The nanobody covers an exposed β-strand, a neighbouring helix and the loop leading into that helix on the protein-export chaperone SecB from Paenibacillus. Its CDR3 runs along the strand, pairing backbone to backbone, while CDR2 meets the loop and helix. Nothing here has been assayed: the structures and all effects on binding are computed predictions.

Target sequence, possibly a single domain: MLAAIQLKHYYVSNIQFKYSPDSEDIQNKNVEFSHDINYGEDDNVTVILSCKISDDAGLLLDVTLIGYFEVTFDGEDEEKRGYNVKDLCERNTLSILFPYLRSTISDVSVKANTEPIILPTINIVQLIEEQKERIVEEQKERDSETSL

Starting nanobody: QVQLVESGGGSVQAGGSLRLSCVASGDTLNIAAMGWFRQAPGKEREGVAALLTRSGTTYYADSVKGRFTVSLDNAKNTVYLQMNSLKPEDTALYYCAAFGVTDATPSGIKFELYWGQGTQVTVSA

Structure prediction before any mutation:
Amino acid sequence: MLAAIQLKHYYVSNIQFKYSPDSEDIQNKNVEFSHDINYGEDDNVTVILSCKISDDAGLLLDVTLIGYFEVTFDGEDEEKRGYNVKDLCERNTLSILFPYLRSTISDVSVKANTEPIILPTINIVQLIEEQKERIVEEQKERDSETSL
Amino acid sequence: QVQLVESGGGSVQAGGSLRLSCVASGDTLNIAAMGWFRQAPGKEREGVAALLTRSGTTYYADSVKGRFTVSLDNAKNTVYLQMNSLKPEDTALYYCAAFGVTDATPSGIKFELYWGQGTQVTVSA
């Protein structure tokens, strides 16, 4: 079992911001969240979390955070349940980093003195997990139909 | 593409109630979340309430908790905002928003934010 997660340090590794006045006339925005998790030695985990916001008028806000975590596993049989432990680690580390990502995106638009770019107050980590479950169920249905 | 049409705005005295509706049409099958934002004169647009369409999980701004309720009728692709105990500071243009997932992988998600044109809510002292 996952016993403890501690964020040791994070920093913003990339900020790219291009503003277009024409974006004020564009209602719809494209938003992309992406992440990567690297498991290191001695209970070290590195998490990379990115958000890219754009539109067809030339707006771009692309922010990347890198978080360094210490993750301690319970003395129970972690290898037997290694898959589930990594999923829990991923969910928890992303949830710890996401508020910092949201704050950074908001801060950039405030400093630029443009219309603020505010991410929704919904739980994006939960939304990602729900979409992963949908993809897995769709693949199972497809495989079942073709095997018979 | 998704189109959102709000209705139900109007003028009311403080302490009153209003119910906003937002109907989604078009490519609605990939809508994963819907919600409400508002913008008062001279202020920035802020999130008010939202829900995830698969789980029904709801979110509220602290300023409206206990007074506003967001709900969804999946059969009609309609999200509602029930606003009770209205205050003058709730006066704003209320926008419906929807999150349409355009791509999802184990390591990320892409979506498009869709907006309605807004419906005015005015609360008199």

Numbering is sequential along each chain and follows no antibody scheme. Each mutant is compared with the parent sequence, meaning the best design so far.

## Mutant 1: p.Phe111His

In CDR3, Phe111 rests against target Val31 and Phe33. After p.Phe111His, the binder is predicted to hold the target far more loosely than the parent sequence does, and the change is dropped. Histidine keeps those contacts and the backbone hydrogen bond to Val31, and even reaches target Leu127. The likely problem is a polar ring in a greasy site.

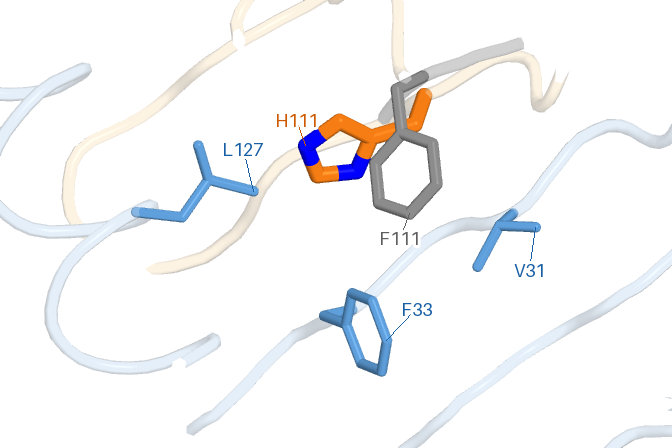
Position 111 in p.Phe111His, with the old side chain gray, the new one orange, and target Val31, Phe33 and Leu127 blue. Dashes in these pictures mark polar contacts in a single prediction; the text counts only contacts that most of the models share.

## Mutant 2: p.Leu113Trp

Leu113 in CDR3 makes only a backbone hydrogen bond to target Lys29. The predicted affinity of p.Leu113Trp comes out ahead of the parent sequence, so it carries forward. Tryptophan keeps the bond and lies against target Lys29, Val31, Leu119 and Pro120, probably covering nonpolar surface that leucine cannot reach.

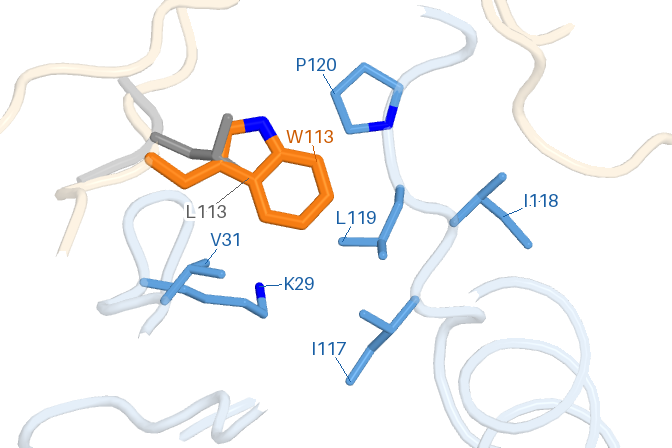
The p.Leu113Trp change beside target Lys29, Val31, Leu119 and Pro120.

## Mutant 3: p.Thr57Gln + p.Ile109Leu + p.Phe111Met

Thr57 in CDR2 hydrogen-bonds to target Gln126. In CDR3, Ile109 touches target Phe33, Ile128 and Gln131, and Phe111 touches target Phe33 and Leu127. Modelled affinity decreases, and the parent sequence stays. Gln57 keeps its bond and Met111 still meets the strand, but Leu109 trades side-chain contact with Phe33 for Leu127. Poorer hydrophobic fit is plausible, though no single change can be blamed.

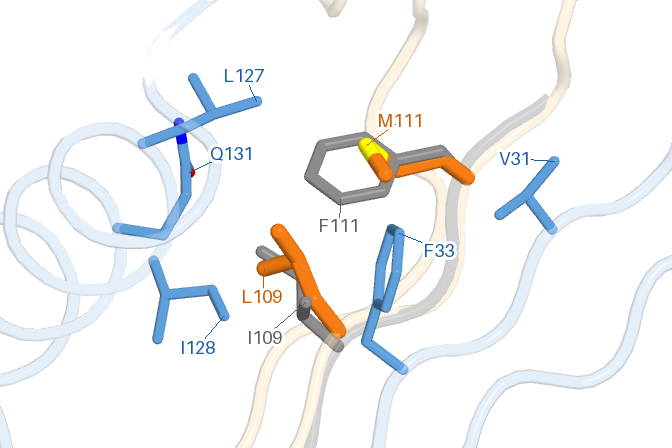
The p.Ile109Leu + p.Phe111Met changes among target Val31, Phe33, Leu127, Ile128 and Gln131.

## Mutant 4: p.Ala32Ser + p.Ile109Tyr

Ala32 in CDR1 sits against target Leu127 and Gln131, while binder Ile109 fits between strand and helix. This mutant is expected to associate far less readily than the parent sequence and is discarded. It has no reliable modelled placement, so crowding by tyrosine or unwelcome polarity from serine remain guesses.

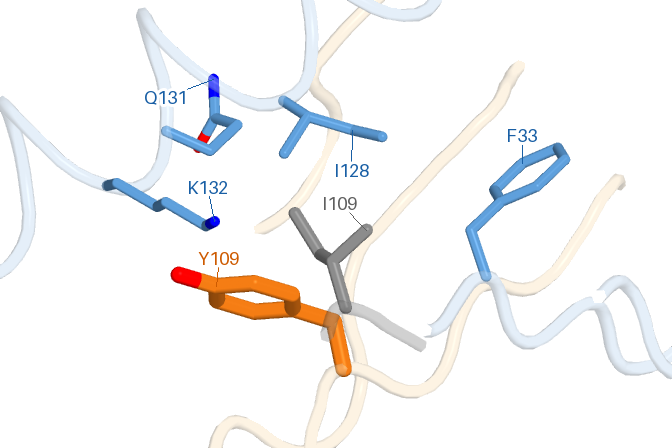
The p.Ile109Tyr change, overlaid on the earlier design's pose, with target Phe33, Ile128, Gln131 and Lys132.

## Mutant 5: p.Leu52Pro + p.Arg54Gly + p.Ser55Asp

In CDR2, Leu52 contacts target Ile122, Gln126, Leu127 and Glu130. Arg54 forms a salt bridge with target Glu137, and Ser55 hydrogen-bonds to Glu130. After these changes, the predicted grip is far looser, and none is kept. The binder shifts: Pro52 retains only Ile122, Gly54 has no stable partner, and Asp55 merely grazes the target. Lost side chains and an altered loop shape could both contribute.

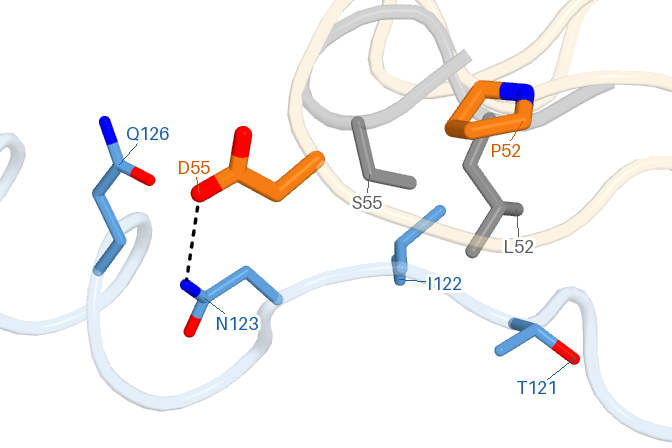
The p.Leu52Pro + p.Ser55Asp changes near target Thr121, Ile122, Asn123 and Gln126, with the old binder overlaid on the new pose.

## Mutant 6: p.Tyr59Leu + p.Val101Asn + p.Ser107Thr

Tyr59 in CDR2 lies on target Ile122 and Asn123, hydrogen-bonding to Gln126 and the Asn123 backbone. In CDR3, Val101 touches target Gln131 and Ser107 pairs with target His35. Computed affinity comes out far behind the parent sequence, which stays. Thr107 preserves the pairing, but Leu59 keeps only Ile122 and Asn101 disengages, making those two the likelier causes.

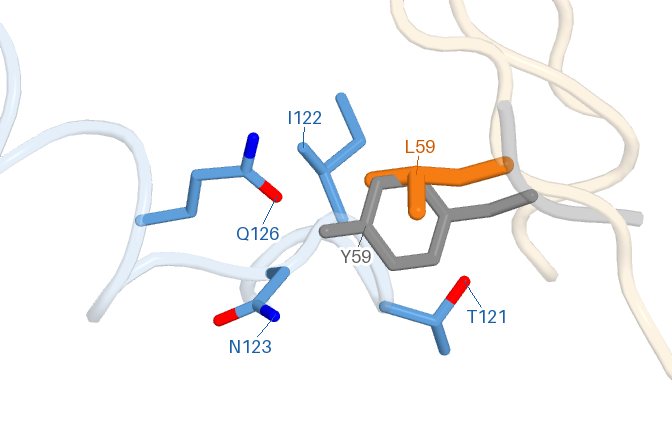
The p.Tyr59Leu change with target Thr121, Ile122, Asn123 and Gln126.

## Mutant 7: p.Arg54Lys + p.Tyr59Arg

Binder Arg54 lies along target Glu130 and Arg134 and reaches Glu137, while binder Tyr59 bridges loop and helix. Predicted affinity falls sharply, so the pair is dropped. Lys54 pairs with target Glu133 instead, and Arg59 turns to target Thr121. These new polar contacts apparently cannot replace the original ones.

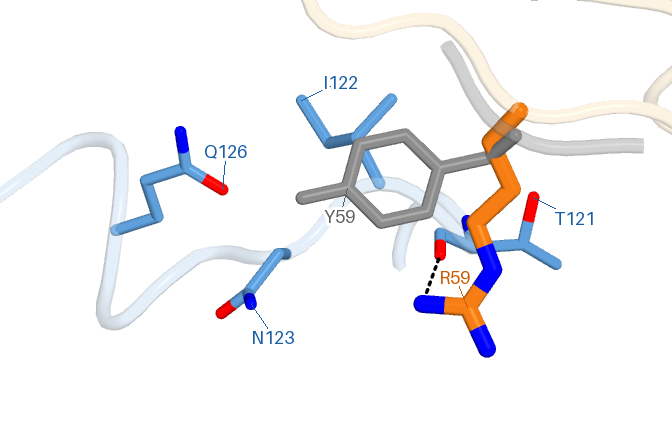
The p.Tyr59Arg change with target Thr121, Ile122, Asn123 and Gln126.

## Mutant 8: p.Tyr59Phe

This removes only the hydroxyl from binder Tyr59, the residue that hydrogen-bonds to target Asn123 and Gln126. The mutant is expected to associate less readily than the parent sequence, and tyrosine stays. The ring still rests on target Ile122 and Asn123, but the hydrogen bonds vanish, suggesting that the hydroxyl adds something beyond ring packing.

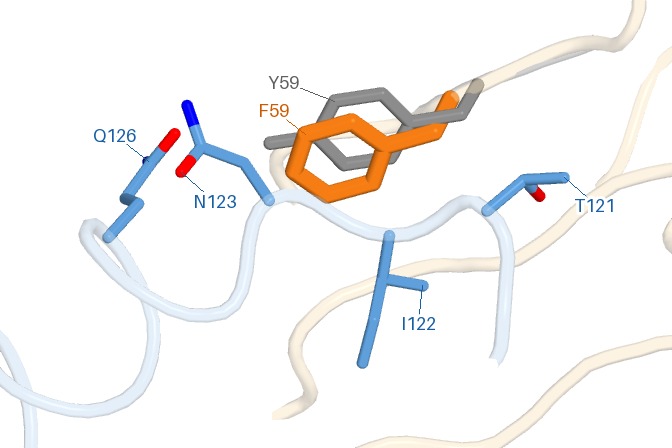
The p.Tyr59Phe change with target Thr121, Ile122, Asn123 and Gln126.

## Mutant 9: p.Phe99Trp + p.Glu112Arg

In CDR3, Phe99 touches target Pro120, and Glu112 only brushes target Lys29 and Asn30. After both changes, the binder is predicted to hold on more tightly, and this becomes the parent sequence.

Trp99 spreads across target Val31, Phe33, Leu119, Pro120, Ile124 and Leu127, linking strand, loop and helix. Arg112 meets target Asn28 and hydrogen-bonds to Asn30. Filling a hydrophobic hollow with the larger ring is an attractive explanation, but arginine may share the credit.

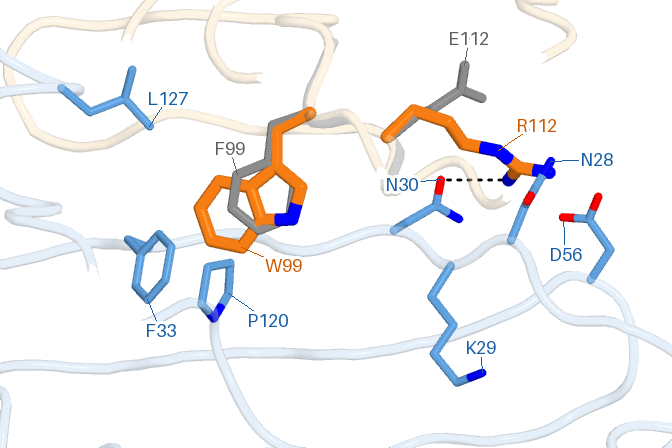
The p.Phe99Trp + p.Glu112Arg changes with target Asn28, Asn30, Phe33, Asp56, Pro120 and Leu127.

## Mutant 10: p.Phe111Leu

Binder Phe111 now leans on target Phe33 and Leu127. The predicted affinity of p.Phe111Leu comes out about even with the parent sequence, which is retained. Leucine keeps the backbone pairing and touches target Val31 and Phe33. Taken with the histidine result, this suggests that hydrophobicity matters more here than aromaticity.

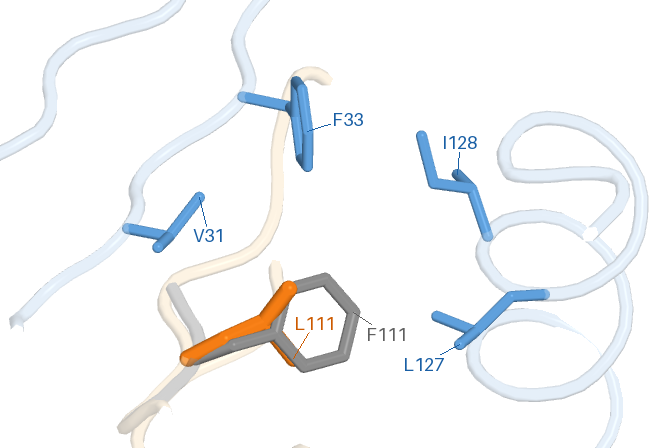
The p.Phe111Leu change among target Val31, Phe33, Leu127 and Ile128.

## Mutant 11: p.Ser55Asp + p.Tyr59His + p.Thr105Ser

Binder Ser55 hydrogen-bonds to target Glu130, Tyr59 to target Asn123 and Gln126, and the backbone of CDR3 Thr105 to target Lys132. Modelled affinity decreases, and the set is dropped. Asp55 bonds to Gln126 but puts negative charge beside Glu130, His59 keeps only target Ile122, and Ser105 scarcely reaches Lys132. Repulsion and lost hydrogen bonds are both plausible costs.

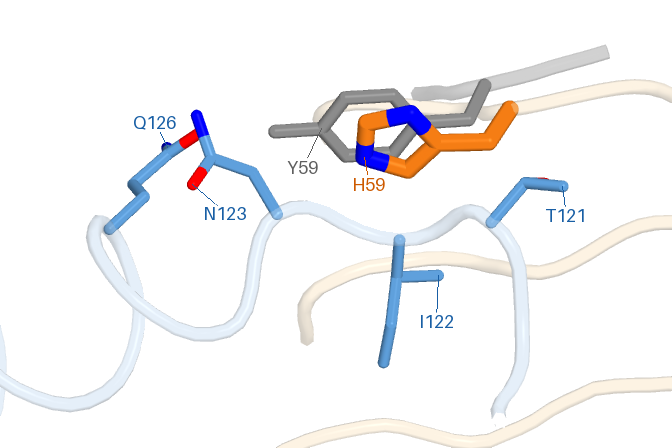
The p.Tyr59His change with target Thr121, Ile122, Asn123 and Gln126.

## Mutant 12: p.Leu29Ile + p.Val101Ala + p.Ile109Trp

Leu29 in CDR1 grazes target Arg134. Binder Val101 touches target Gln131, and Ile109 sits against target Phe33 and Ile128. This mutant is expected to associate less readily, so the parent sequence stands. Ile29 has no lasting contact, and Ala101 keeps Gln131. The Trp109 side chain leaves Phe33 for target Ile128, Gln131, Lys132 and Ile135, perhaps being too large to sit between strand and helix, though its effect is not isolated.

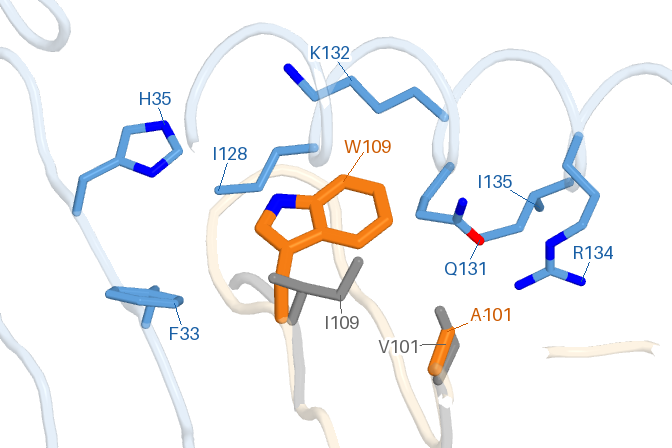
The p.Val101Ala + p.Ile109Trp changes with target Phe33, Ile128, Gln131, Lys132 and Ile135.

## Mutant 13: p.Trp99Lys + p.Phe111Trp

Binder Trp99 fills the hydrophobic hollow, sharing target Phe33 and Leu127 with binder Phe111. After these changes, the predicted hold is far looser, and neither is kept. The binder moves, with Lys99 forming a salt bridge to target Glu130 and Trp111 touching target Val31, Phe33, Ile122 and Leu127. Replacing a buried ring with a charge is probably costly, although extra bulk at 111 may also matter.

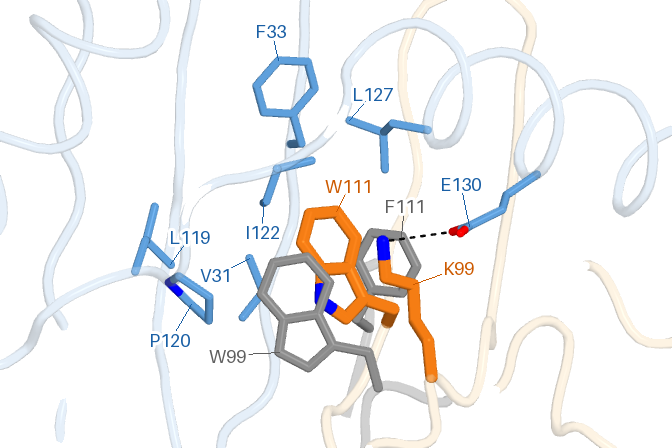
The p.Trp99Lys + p.Phe111Trp changes with target Val31, Phe33, Pro120, Ile122, Leu127 and Glu130.

## Mutant 14: p.Thr105Ser + p.Ser107Lys + p.Gly108Lys

In CDR3, Thr105 and Ser107 use their backbones to bond to target Lys132 and His35, respectively. Gly108 skims target Phe33, Ser34 and Lys132. Predicted affinity increases relative to the parent sequence, and all three changes carry forward.

The backbone bonds survive, and Lys107 adds a salt bridge to target Asp36. Lys108 lies over target Ser34 and pairs with target Glu32, which also gains a salt bridge from binder Lys110. Complementing the strand's acidic side chains is the likely benefit, though individual contributions are unresolved.

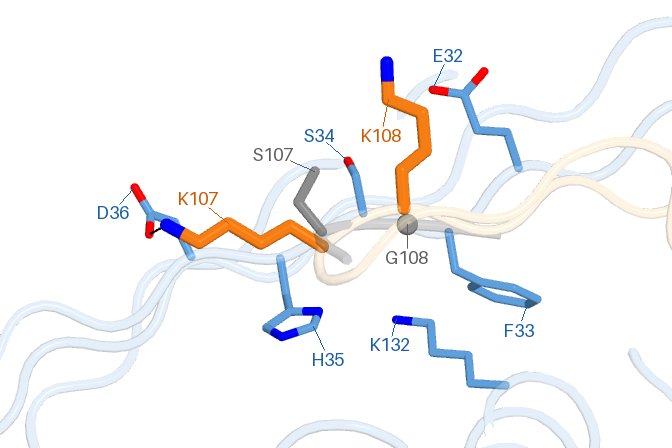
The p.Ser107Lys + p.Gly108Lys changes along target Glu32, Ser34, His35 and Asp36.

## Mutant 15: p.Thr53Lys + p.Ile109Leu + p.Tyr114Phe

Thr53 in CDR2 and Tyr114 in CDR3 lightly brush target Gln131 and Asn28, respectively, while binder Ile109 contacts target Phe33 and Ile128. The mutant is expected to associate far less readily and is discarded. Lys53 finds no stable partner, and Phe114 stays peripheral. Leu109 again loses side-chain contact with Phe33, hinting that isoleucine's branching fits better, but the contacts do not fully explain so large a drop.

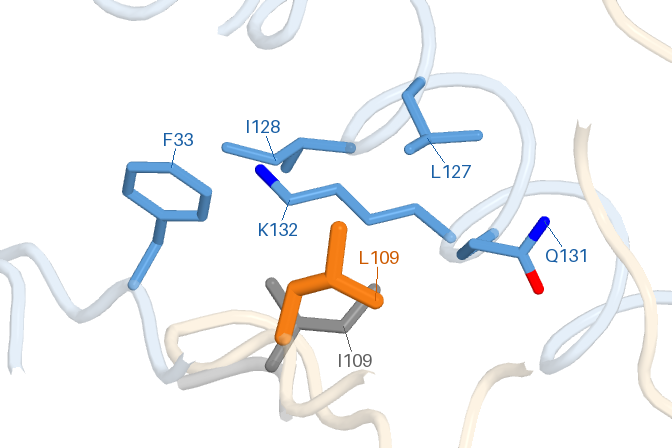
The p.Ile109Leu change with target Phe33, Leu127, Ile128, Gln131 and Lys132.

## Mutant 16: p.Trp99Phe + p.Trp113Leu

Both binder tryptophans, which share target Val31, Leu119 and Pro120, revert to the starting residues. The binder is then predicted to hold on far more loosely than the parent sequence, so the tryptophans stay. Phe99 reaches only target Pro120 and Ile122, and Leu113 keeps just its backbone bond to target Lys29. The smaller side chains presumably leave the hydrophobic patch underfilled.

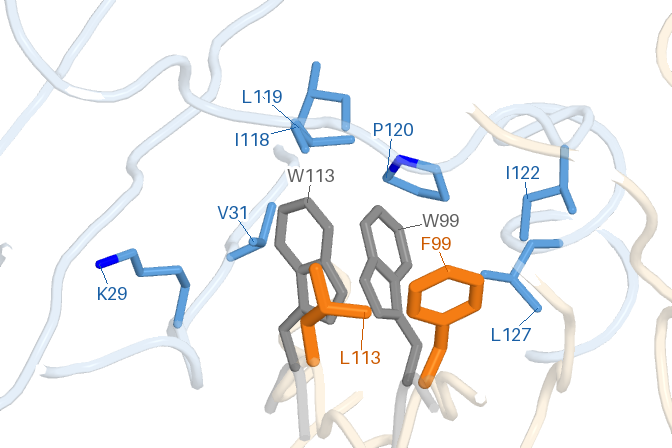
The p.Trp99Phe + p.Trp113Leu changes with target Lys29, Val31, Leu119, Pro120, Ile122 and Leu127.

## What the predictions favor

The best design is mutant 14, predicted to bind far better than the start. It carries p.Phe99Trp + p.Thr105Ser + p.Ser107Lys + p.Gly108Lys + p.Glu112Arg + p.Leu113Trp.

Final nanobody: QVQLVESGGGSVQAGGSLRLSCVASGDTLNIAAMGWFRQAPGKEREGVAALLTRSGTTYYADSVKGRFTVSLDNAKNTVYLQMNSLKPEDTALYYCAAWGVTDASPKKIKFRWYWGQGTQVTVSA

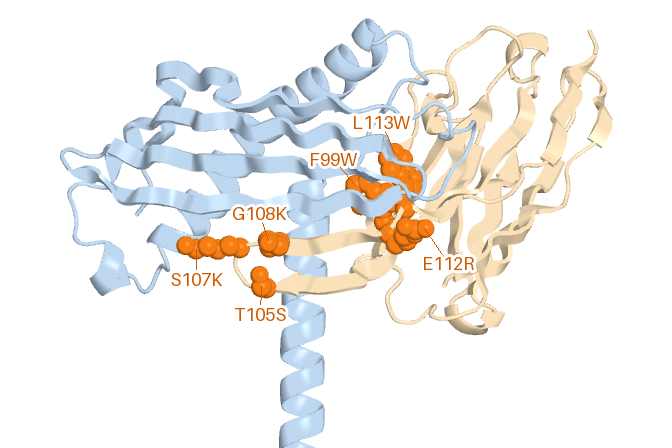
The whole final complex, with the target pale blue, the binder pale orange, and side chains that differ from the start as orange spheres.

The predictions favor a CDR3 that pairs with the target strand through the backbones of binder positions 107, 109, 111 and 113 while filling the adjacent hydrophobic surface. That means tryptophan at 99 and 113, phenylalanine or leucine at 111, and probably isoleucine at 109, although that position never changes alone. Around this core, positive side chains at binder positions 107, 108, 110 and 112 complement target Asp36, Glu32 and Asp56.

In CDR2, the predictions favor Tyr59 with its hydroxyl. Grouped changes also support keeping Leu52, Arg54 and Ser55 against the helix. On the binder, it looks best to avoid polar or charged side chains at 99 and 111, smaller ones at 99 and 113, bulky aromatics at 109, and an acidic residue at 55, where it would sit beside target Glu130.